# Nanobody substitutions at a mixed polar and nonpolar site on cytochrome P460

This site on cytochrome P460 from Pseudomonadota mixes leucines, prolines and a phenylalanine with charged side chains of both signs. A binder has to cover the nonpolar surface while leaving the neighboring charges either paired or exposed to water. Every structure here is a prediction, and every binding outcome is inferred from those predictions rather than measured.

Target sequence: MKTTLPVSPTSRAQAPGAPQAKRNRFGSIGAASLLACAIGFTPALHAKEIAVGDGSFKCLNDMVKVRHFYVDNLLGNRAATIKVAERGKGKYPPGSVVQLIPGEVMVKHPDGFNPATRDWEFFELDVSKDGSRIRRRGFVDVVNRFGGNCFACHAKARPEFDMVCEIDHGCDPIPITRRMLAALQKTDPRCSAPAALADDDRLALKELDEVLKTMTMPAGPK

Starting nanobody (VHH): QVQLQESGGGLVQAGGSLRLSCTTSGFFNNFGVGSWFRQAPGEEREFVGAIVTSLGTTDYADSVKGRFTISRDNAKNTFYLQMNSLKTEDTAVYYCAKSLVTDDPRDPDEWSYWGQGTQVTVSS

A model of the two together, with the target as the first chain:
């Protein structure tokens, strides 16, 4: 069982080359059709970036829960993201947000933005009653609060799962149970009406405390 | 592993003020609860106060209520004990503690992680 944070990097992904923009010098061909194609191609690369800031990330209860994780879409295409998430396979659309616990987030950029991570960027957030603040972000070098490299684990998902880890997706298991994750989700401080913690939730959090005592934090890069 | 380190202890005259800091290393990021305890020589550890880190709500022992205030700085992974109007009876080693959850914050056995302590001495 696993829909949780992985460890260990992998060099599985290899970025494809740049766009086929190596223009031949014979492009002095002044044909208007060639010039029009070149003009239309260049602006699209700069227009693909999704602006992501602290305000992009909200209380889990304002997202849509799918099985054991939460989804949203920063470009407004929430229905398309939900459809892929509910199907449990396929390519997530641009703007997709996937969050398992408060502060552990991945965001899908437009097609081709970063092929090495299948266009996913990973985020570590500081969360509080005042909202989210981005503490770290990146594509291959983000280490989560449990000491695992986000990309290294998510890259182990089989290709049809688009780097999203669930049971039988190929990701490494971790010693954090589904009950522990569910209890932690209920503690999301960004939510104005936090869920009441049942006795089983409290027990799961005490067990998580014990698991975390034996985990070591890797020495980070400087 | 989660580690806690207290700082800011020292010698102060009665009526004075000190601010203690508890800096957390490891993963604890605004989840759970934090607390301060103190221990005078020959005594058991005594609850001073607690904060629910996510909500900012606090609770205090009667002996310090109105004089001590707990606050936090989530960006620095630090929470504080501001001690005002200090009395000689406040002389103790002060410990910070953290857990993801507690059922009874006044019970020292409810706390999963402890600092090593910092001495506060209040002279008359």
């Amino acid at each position: 069982m696993k829909t949780t944070l992985p460890v260990s990097p992998t060099s599985r992904a290899q970025a494809p080359g740049a766009p086929q923009a190596k223009r031949n010098r014979f492009g002095s061909i002044g044909a208007a059709s060639l010039l029009a194609c070149a003009i239309g191609f260049t602006p699209a690369l700069h227009a693909k970036e999704i602006a992501v800031g602290d305000g992009s990330f909200k209380c889990l209860n304002d997202m849509v829960k799918v099985r054991h994780f939460y989804v949203d879409n920063l470009l407004g295409n929430r229905a398309a993201t939900i459809k892929v998430a509910e199907r449990g396979k396929g390519k997530y659309p641009p703007g997709s947000v996937v969050q398992l616990i408060p502060g552990e987030v991945m965001v899908k950029h437009p097609d081709g933005f970063n092929p090495a991570t299948r266009d996913w960027e990973f985020f570590e957030l500081d969360v509080s009653k005042d909202g989210s603040r981005i503490r770290r972000r990146g594509f291959v070098d983000v280490v989560n609060r449990f000491g695992g490299n986000c990309f290294a684990c998510h890259a182990k998902a089989r290709p049809e799962f688009d780097m999203v880890c669930e049971i039988d997706h190929g990701c490494d298991p971790i010693p954090i149970t589904r009950r522990m994750l569910a209890a932690l989700q209920k503690t999301d401080p960004r939510c104005s009406a936090p869920a009441a913690l049942a006795d089983d939730d409290r027990l799961a959090l005490k067990e998580l405390d014990e698991v975390l005592k034996t985990m070591t934090m890797p020495a980070g890069p400087k | 592993q989660v580690q806690l380190q207290e700082s800011g202890g020292g010698l102060v005259q009665a009526g004075g003020s000190l601010r203690l800091s508890c800096t957390t290393s490891g993963f604890f990021n605004n989840f759970g609860v934090g607390s301060w305890f103190r221990q005078a020589p020959g005594e058991e550890r005594e609850f001073v106060g607690a904060i629910v880190t996510s909500l900012g709500t606090t609770d205090y022992a009667d002996s310090v209520k109105g004089r001590f205030t707990i606050s936090r700085d989530n960006a620095k992974n630090t929470f504080y004990l501001q001690m005002n109007s200090l009395k000689t009876e406040d002389t103790a080693v002060y410990y910070c503690a953290k857990s993801l959850v507690t059922d009874d914050p006044r019970d020292p056995d409810e706390w999963s992680y402890w600092g090593q302590g910092t001495q506060v001495t209040v002279s008359s």

Numbering runs sequentially along each chain, without an antibody scheme, and residues belong to the binder unless marked as the target's. Initially, F27 and F31 of CDR1 lie against a largely nonpolar surface, while CDR3 follows the helical stretch from target R202 to K213. Each variant is compared with the reference, the best design so far, beginning with this nanobody.

## 1. L100W

L100W in CDR3 ranks far worse and is discarded. L100 rests against target L205, L208 and D209, and its backbone hydrogen-bonds to the aspartate. The larger indole may not fit there, but the variant cannot be placed reliably, so this remains an inference.

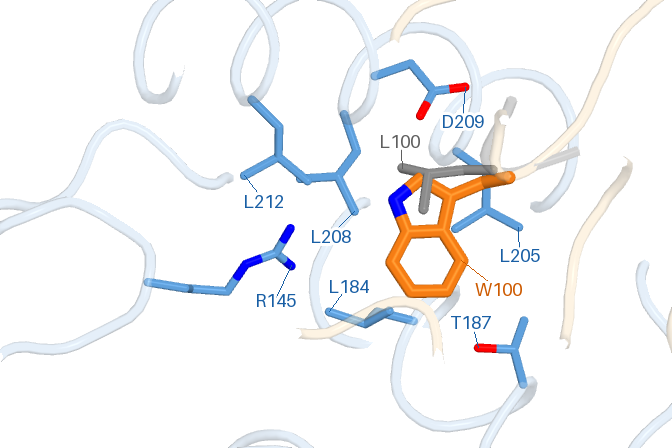
L100W near target L205, L208 and D209, with the old side chain gray, the new one orange and target residues blue. These views use one predicted model apiece and draw its polar contacts as dashes; the text goes by what most predictions agree on, which may be fewer bonds.

## 2. F28R

With F28R in CDR1, predicted affinity is far lower, and the reference stands. F28 only grazes target D209, and the arginine variant has no dependable binding geometry. So slight a contact does not explain the loss; the phenylalanine may help shape the loop.

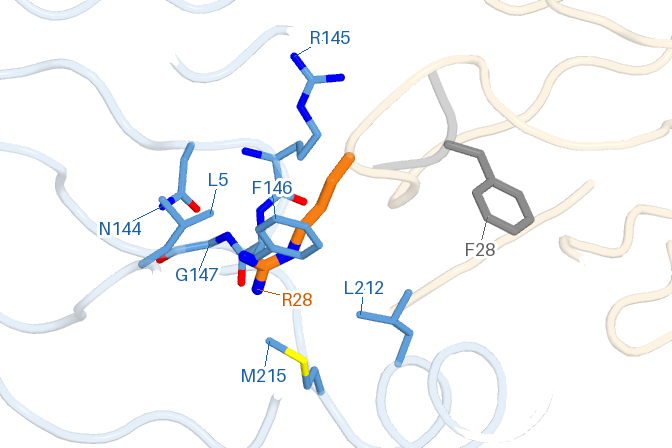
F28R laid onto the earlier design's pose, near target R145, F146 and L212.

## 3. V52D/T102V

V52D/T102V ranks better and becomes the reference. Position 52 in CDR2 has no persistent target contact before or after. Position 102 in CDR3 keeps its hydrogen bond to target R202, which uses the binder's backbone and needs no threonine hydroxyl. Elsewhere, F31 loses contact with target L184. These contacts do not account for the gain, and neither substitution can be credited alone.

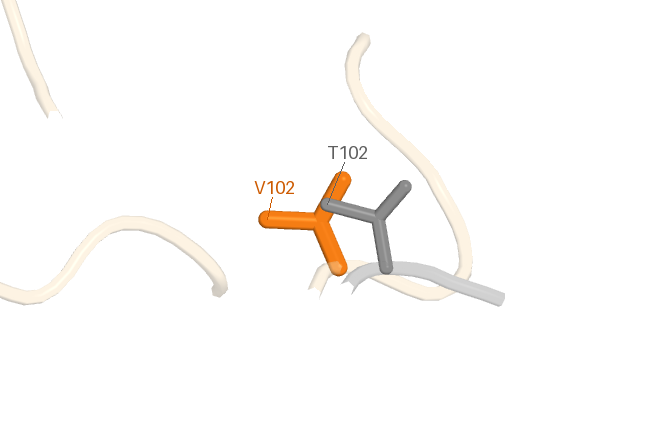
T102V, with no target residue close enough to be drawn.

## 4. F31Q

F31Q in CDR1 leaves predicted affinity about the same and is not carried forward. The phenylalanine lies against target P102, V127 and R145. Glutamine instead meets target T187 and P189, hydrogen-bonding to the threonine's side chain and backbone, while binder R72 comes near the like-charged target K129. The new polar bonds may roughly offset the lost aromatic packing and any repulsion.

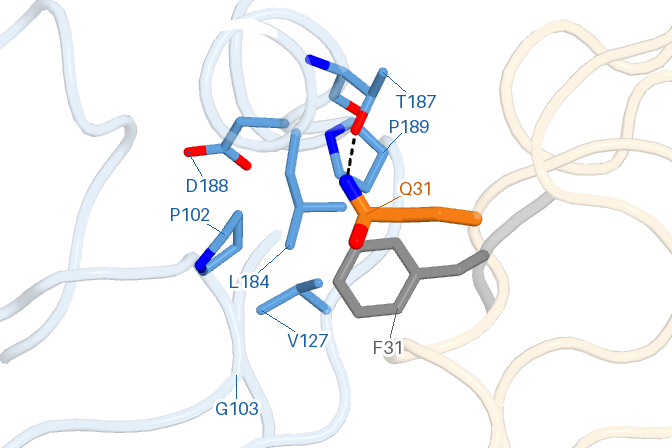
F31Q among target P102, V127, T187 and P189.

## 5. N29K/S99N

The N29K/S99N variant ranks far worse and is dropped. In the reference, N29 of CDR1 brushes target R135 and R145, and S99 of CDR3 brushes target D209. The variant yields no trustworthy pose. A lysine beside two arginines could be repelled, but its effect cannot be separated from that of S99N.

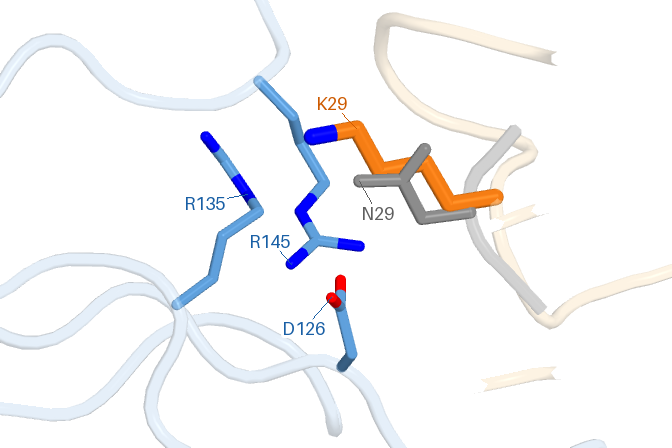
N29K near target D126, R135 and R145.

## 6. F31D/D103E

Predicted affinity is lower for F31D/D103E, so the reference is retained. Aspartate at 31 gives up the ring's packing and finds no stable partner. In CDR3, D103 forms salt bridges with target R202 and K206, whereas the longer glutamate merely rests against the arginine and approaches the acidic target D199.

The pose shifts: S112 gains a hydrogen bond to target D209, but F27 loses its backbone bond to target R145 and L100 leaves target L205. Either substitution could be responsible, though keeping a charge evidently need not keep its salt bridges.

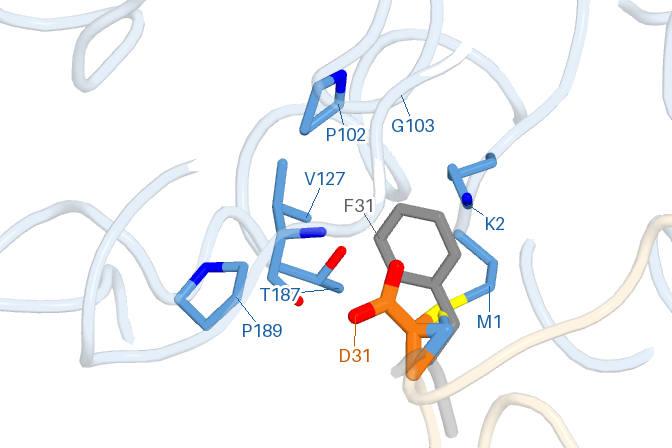
F31D near target P102, V127 and T187.

## 7. F31V/L100R

F31V/L100R ranks worse and is set aside. Valine at 31 touches target T187 and P189 in place of the ring's former partners. R100 preserves the leucine's contacts and adds a salt bridge to target D209, while F27 loses its backbone bond to target R145. The ion pair may not repay the cost of placing a charge beside leucines, although F31V could also contribute.

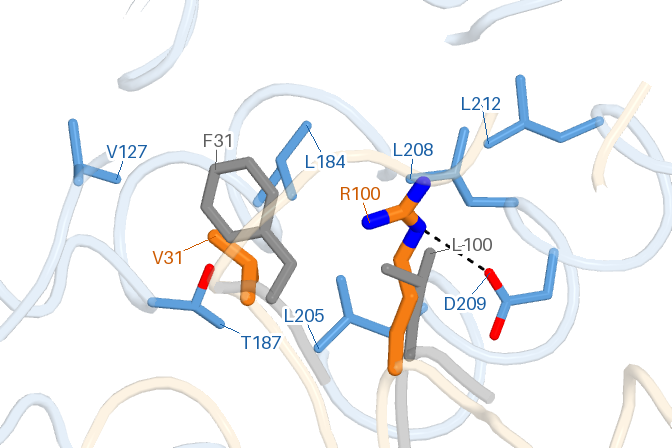
L100R and F31V with target T187, L205, L208 and D209.

## 8. S54G

S54G in CDR2 gives higher predicted affinity and joins V52D/T102V in the reference. Serine makes only marginal contact with target P189, whereas glycine forms a backbone-to-backbone hydrogen bond with target K129. Elsewhere, S112 gains a hydrogen bond to target D209, and F27 loses its backbone bond to target R145.

Glycine's conformational freedom may ease the main-chain pairing. It is not strictly required, since S54 makes the same bond in the starting design.

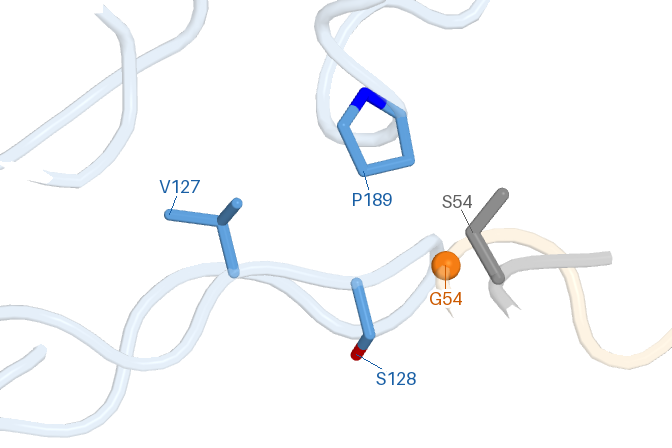
S54G beside target V127, S128 and P189.

## 9. F31Y

F31Y ranks about level with the reference and is not adopted. Phenylalanine here contacts target P102 and V127. Tyrosine keeps the proline, trades the valine for target L184 and hydrogen-bonds to the backbone of target G103. As with glutamine, an added hydrogen bond brings no clear benefit, perhaps because the polar group must first shed water.

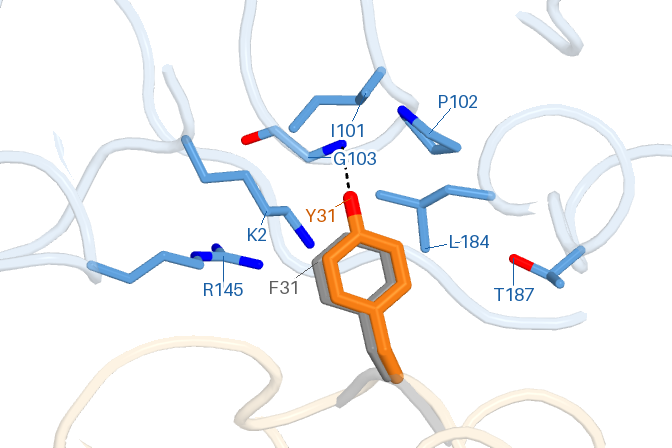
F31Y with target P102, G103 and L184.

## 10. F27Y/L55I/L100V

Together, F27Y/L55I/L100V lower predicted affinity, and none is kept. Y27 retains contact with target R145, F146 and L212 but loses target L184. In CDR2, I55 adds target K129 to the existing contact with target P189, and in CDR3 the shorter V100 no longer reaches target L208. F31 also parts from target P102, and N77 loses a hydrogen bond to target R135. Thinner nonpolar packing is a plausible cause, but no single substitution is isolated.

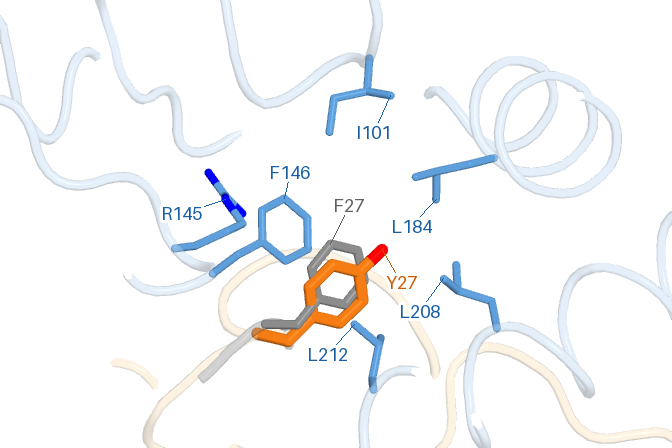
F27Y among target R145, F146, L184 and L212.

## 11. L100N/Y113Q

L100N/Y113Q ranks far worse, leaving the reference unchanged. N100 adds a hydrogen bond to target D209 but loses target L208. At the end of CDR3, Q113 still lies against target K213, without the tyrosine's hydrogen bonds to the backbones of target D209 and K213.

S112 also loses its bond to target D209 and F31 its contact with target P102, although Q1 gains a main-chain bond with target M215. The pair probably loosens the hold of CDR3 on the helix.

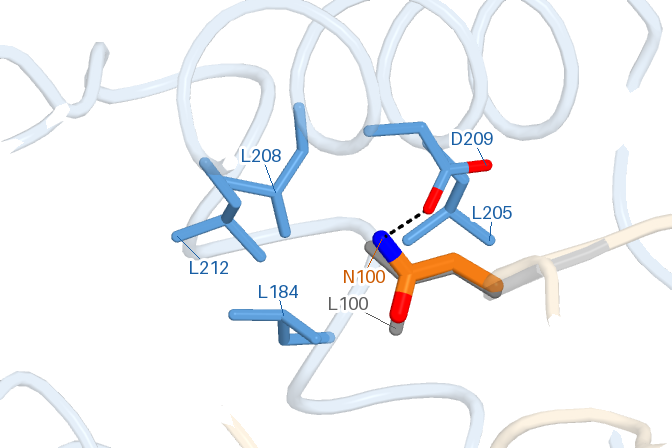
L100N facing target L205, L208 and D209.

## 12. D103Y/S112T

For D103Y/S112T, predicted affinity is lower, and the pair is not retained. Y103 lies against target R202, but a neutral ring cannot replace the salt bridges to target R202 and K206. T112 keeps the serine's interactions with target D209 and adds contact with target K213. Lost charge pairing is the likelier cause, though neither substitution is tested alone.

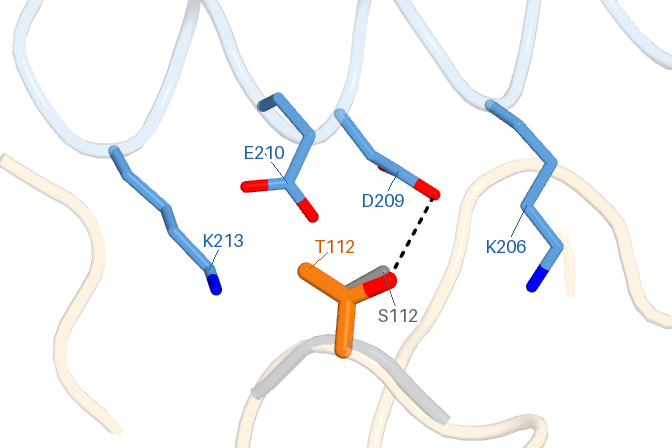
S112T near target D209 and K213.

## 13. N30W

N30W in CDR1 ranks better and is carried forward. Asparagine offers a hydrogen bond to target D126. Tryptophan instead spreads over target P102, G103, V127, L184, T187 and P189, and hydrogen-bonds to the threonine. A broad ring with an NH donor appears well suited to this mostly nonpolar patch.

The pose shifts as well. F28 now meets target F146, L184 and L208, while F27 leaves the first two and F31 leaves target P102. The gain may therefore reflect repacking across the loop.

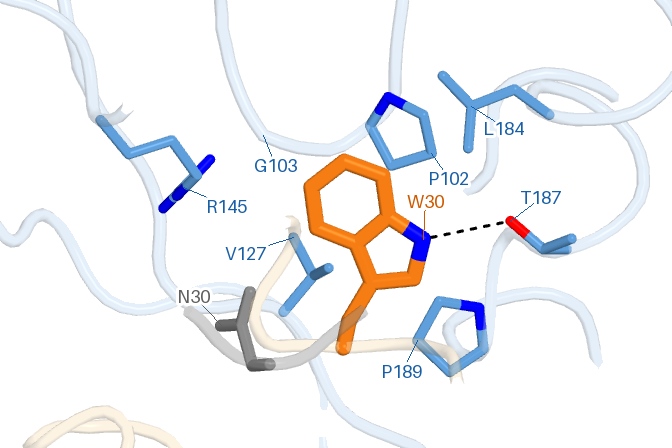
N30W with target P102, V127, L184, T187 and P189.

## 14. G26S/F27Y/L100A

Predicted affinity is higher with G26S/F27Y/L100A, which becomes the reference. Position 26 in CDR1 only skims target R145 and F146 in either form. Y27 stays against target L212 and adds a hydrogen bond to target D209. A100 keeps its contact with target L205 and its backbone bond to target D209, but gives up the leucine's other packing. As the pose shifts, F31 exchanges target L197 for target L184, and S112 gains a hydrogen bond to target D209.

F27Y and a smaller residue at 100 also occur in variant 10, which ranks worse. With F28 now covering target L208, leucine may be dispensable and the tyrosine free to take a polar role, but the individual contributions remain unresolved.

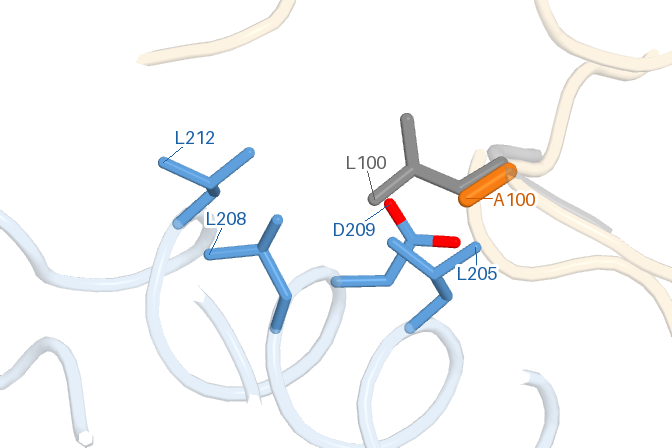
L100A beside target L205, L208 and D209.

## The final design and what the target favors

The best design overall carries G26S/F27Y/N30W/V52D/S54G/L100A/T102V. It ranks far better than the start, and its interface is predicted with confidence.

Final sequence: QVQLQESGGGLVQAGGSLRLSCTTSSYFNWFGVGSWFRQAPGEEREFVGAIDTGLGTTDYADSVKGRFTISRDNAKNTFYLQMNSLKTEDTAVYYCAKSAVVDDPRDPDEWSYWGQGTQVTVSS

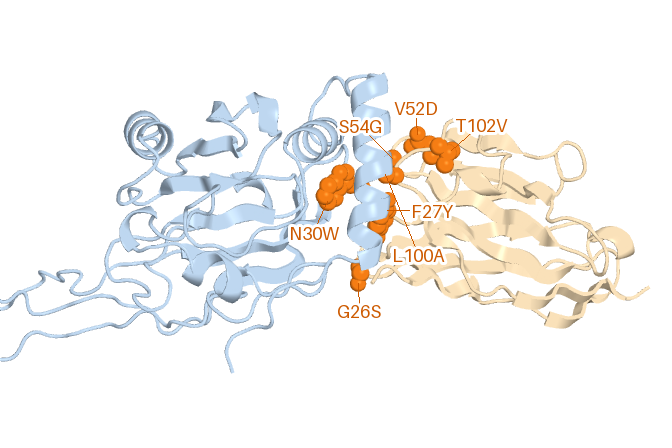
The final complex, with the target pale blue, the binder pale orange and side chains that differ from the start as orange spheres.

In CDR1, the predictions favor aromatic side chains. W30 covers the patch around target P102, V127 and P189, F28 lies on target F146, L184, L208 and L212, and Y27 bonds to target D209. Between them, neutral N29 hydrogen-bonds to target D126 and R145. F31 contacts target L184, T187 and L205, though glutamine and tyrosine each rank similarly in earlier references. In CDR2, glycine is preferred to serine at 54.

Along the target helix, the favored CDR3 has a short acid, D103, paired with target R202 and K206, and the hydroxyl-bearing S112 and Y113 bonded to target D209. V101 supplies nonpolar packing, and the backbones at 100 and 102 add hydrogen bonds. Position 100 suits leucine or, alongside the remodeled CDR1, alanine.

The predictions disfavor tryptophan at 100 and arginine at 28. With less certainty, because the substitutions come in combinations, they also disfavor polar residues at 100, lysine at 29, aspartate or valine at 31, and replacement of D103 or Y113. An extra hydrogen bond or salt bridge does not reliably raise predicted affinity when existing contacts are lost in exchange.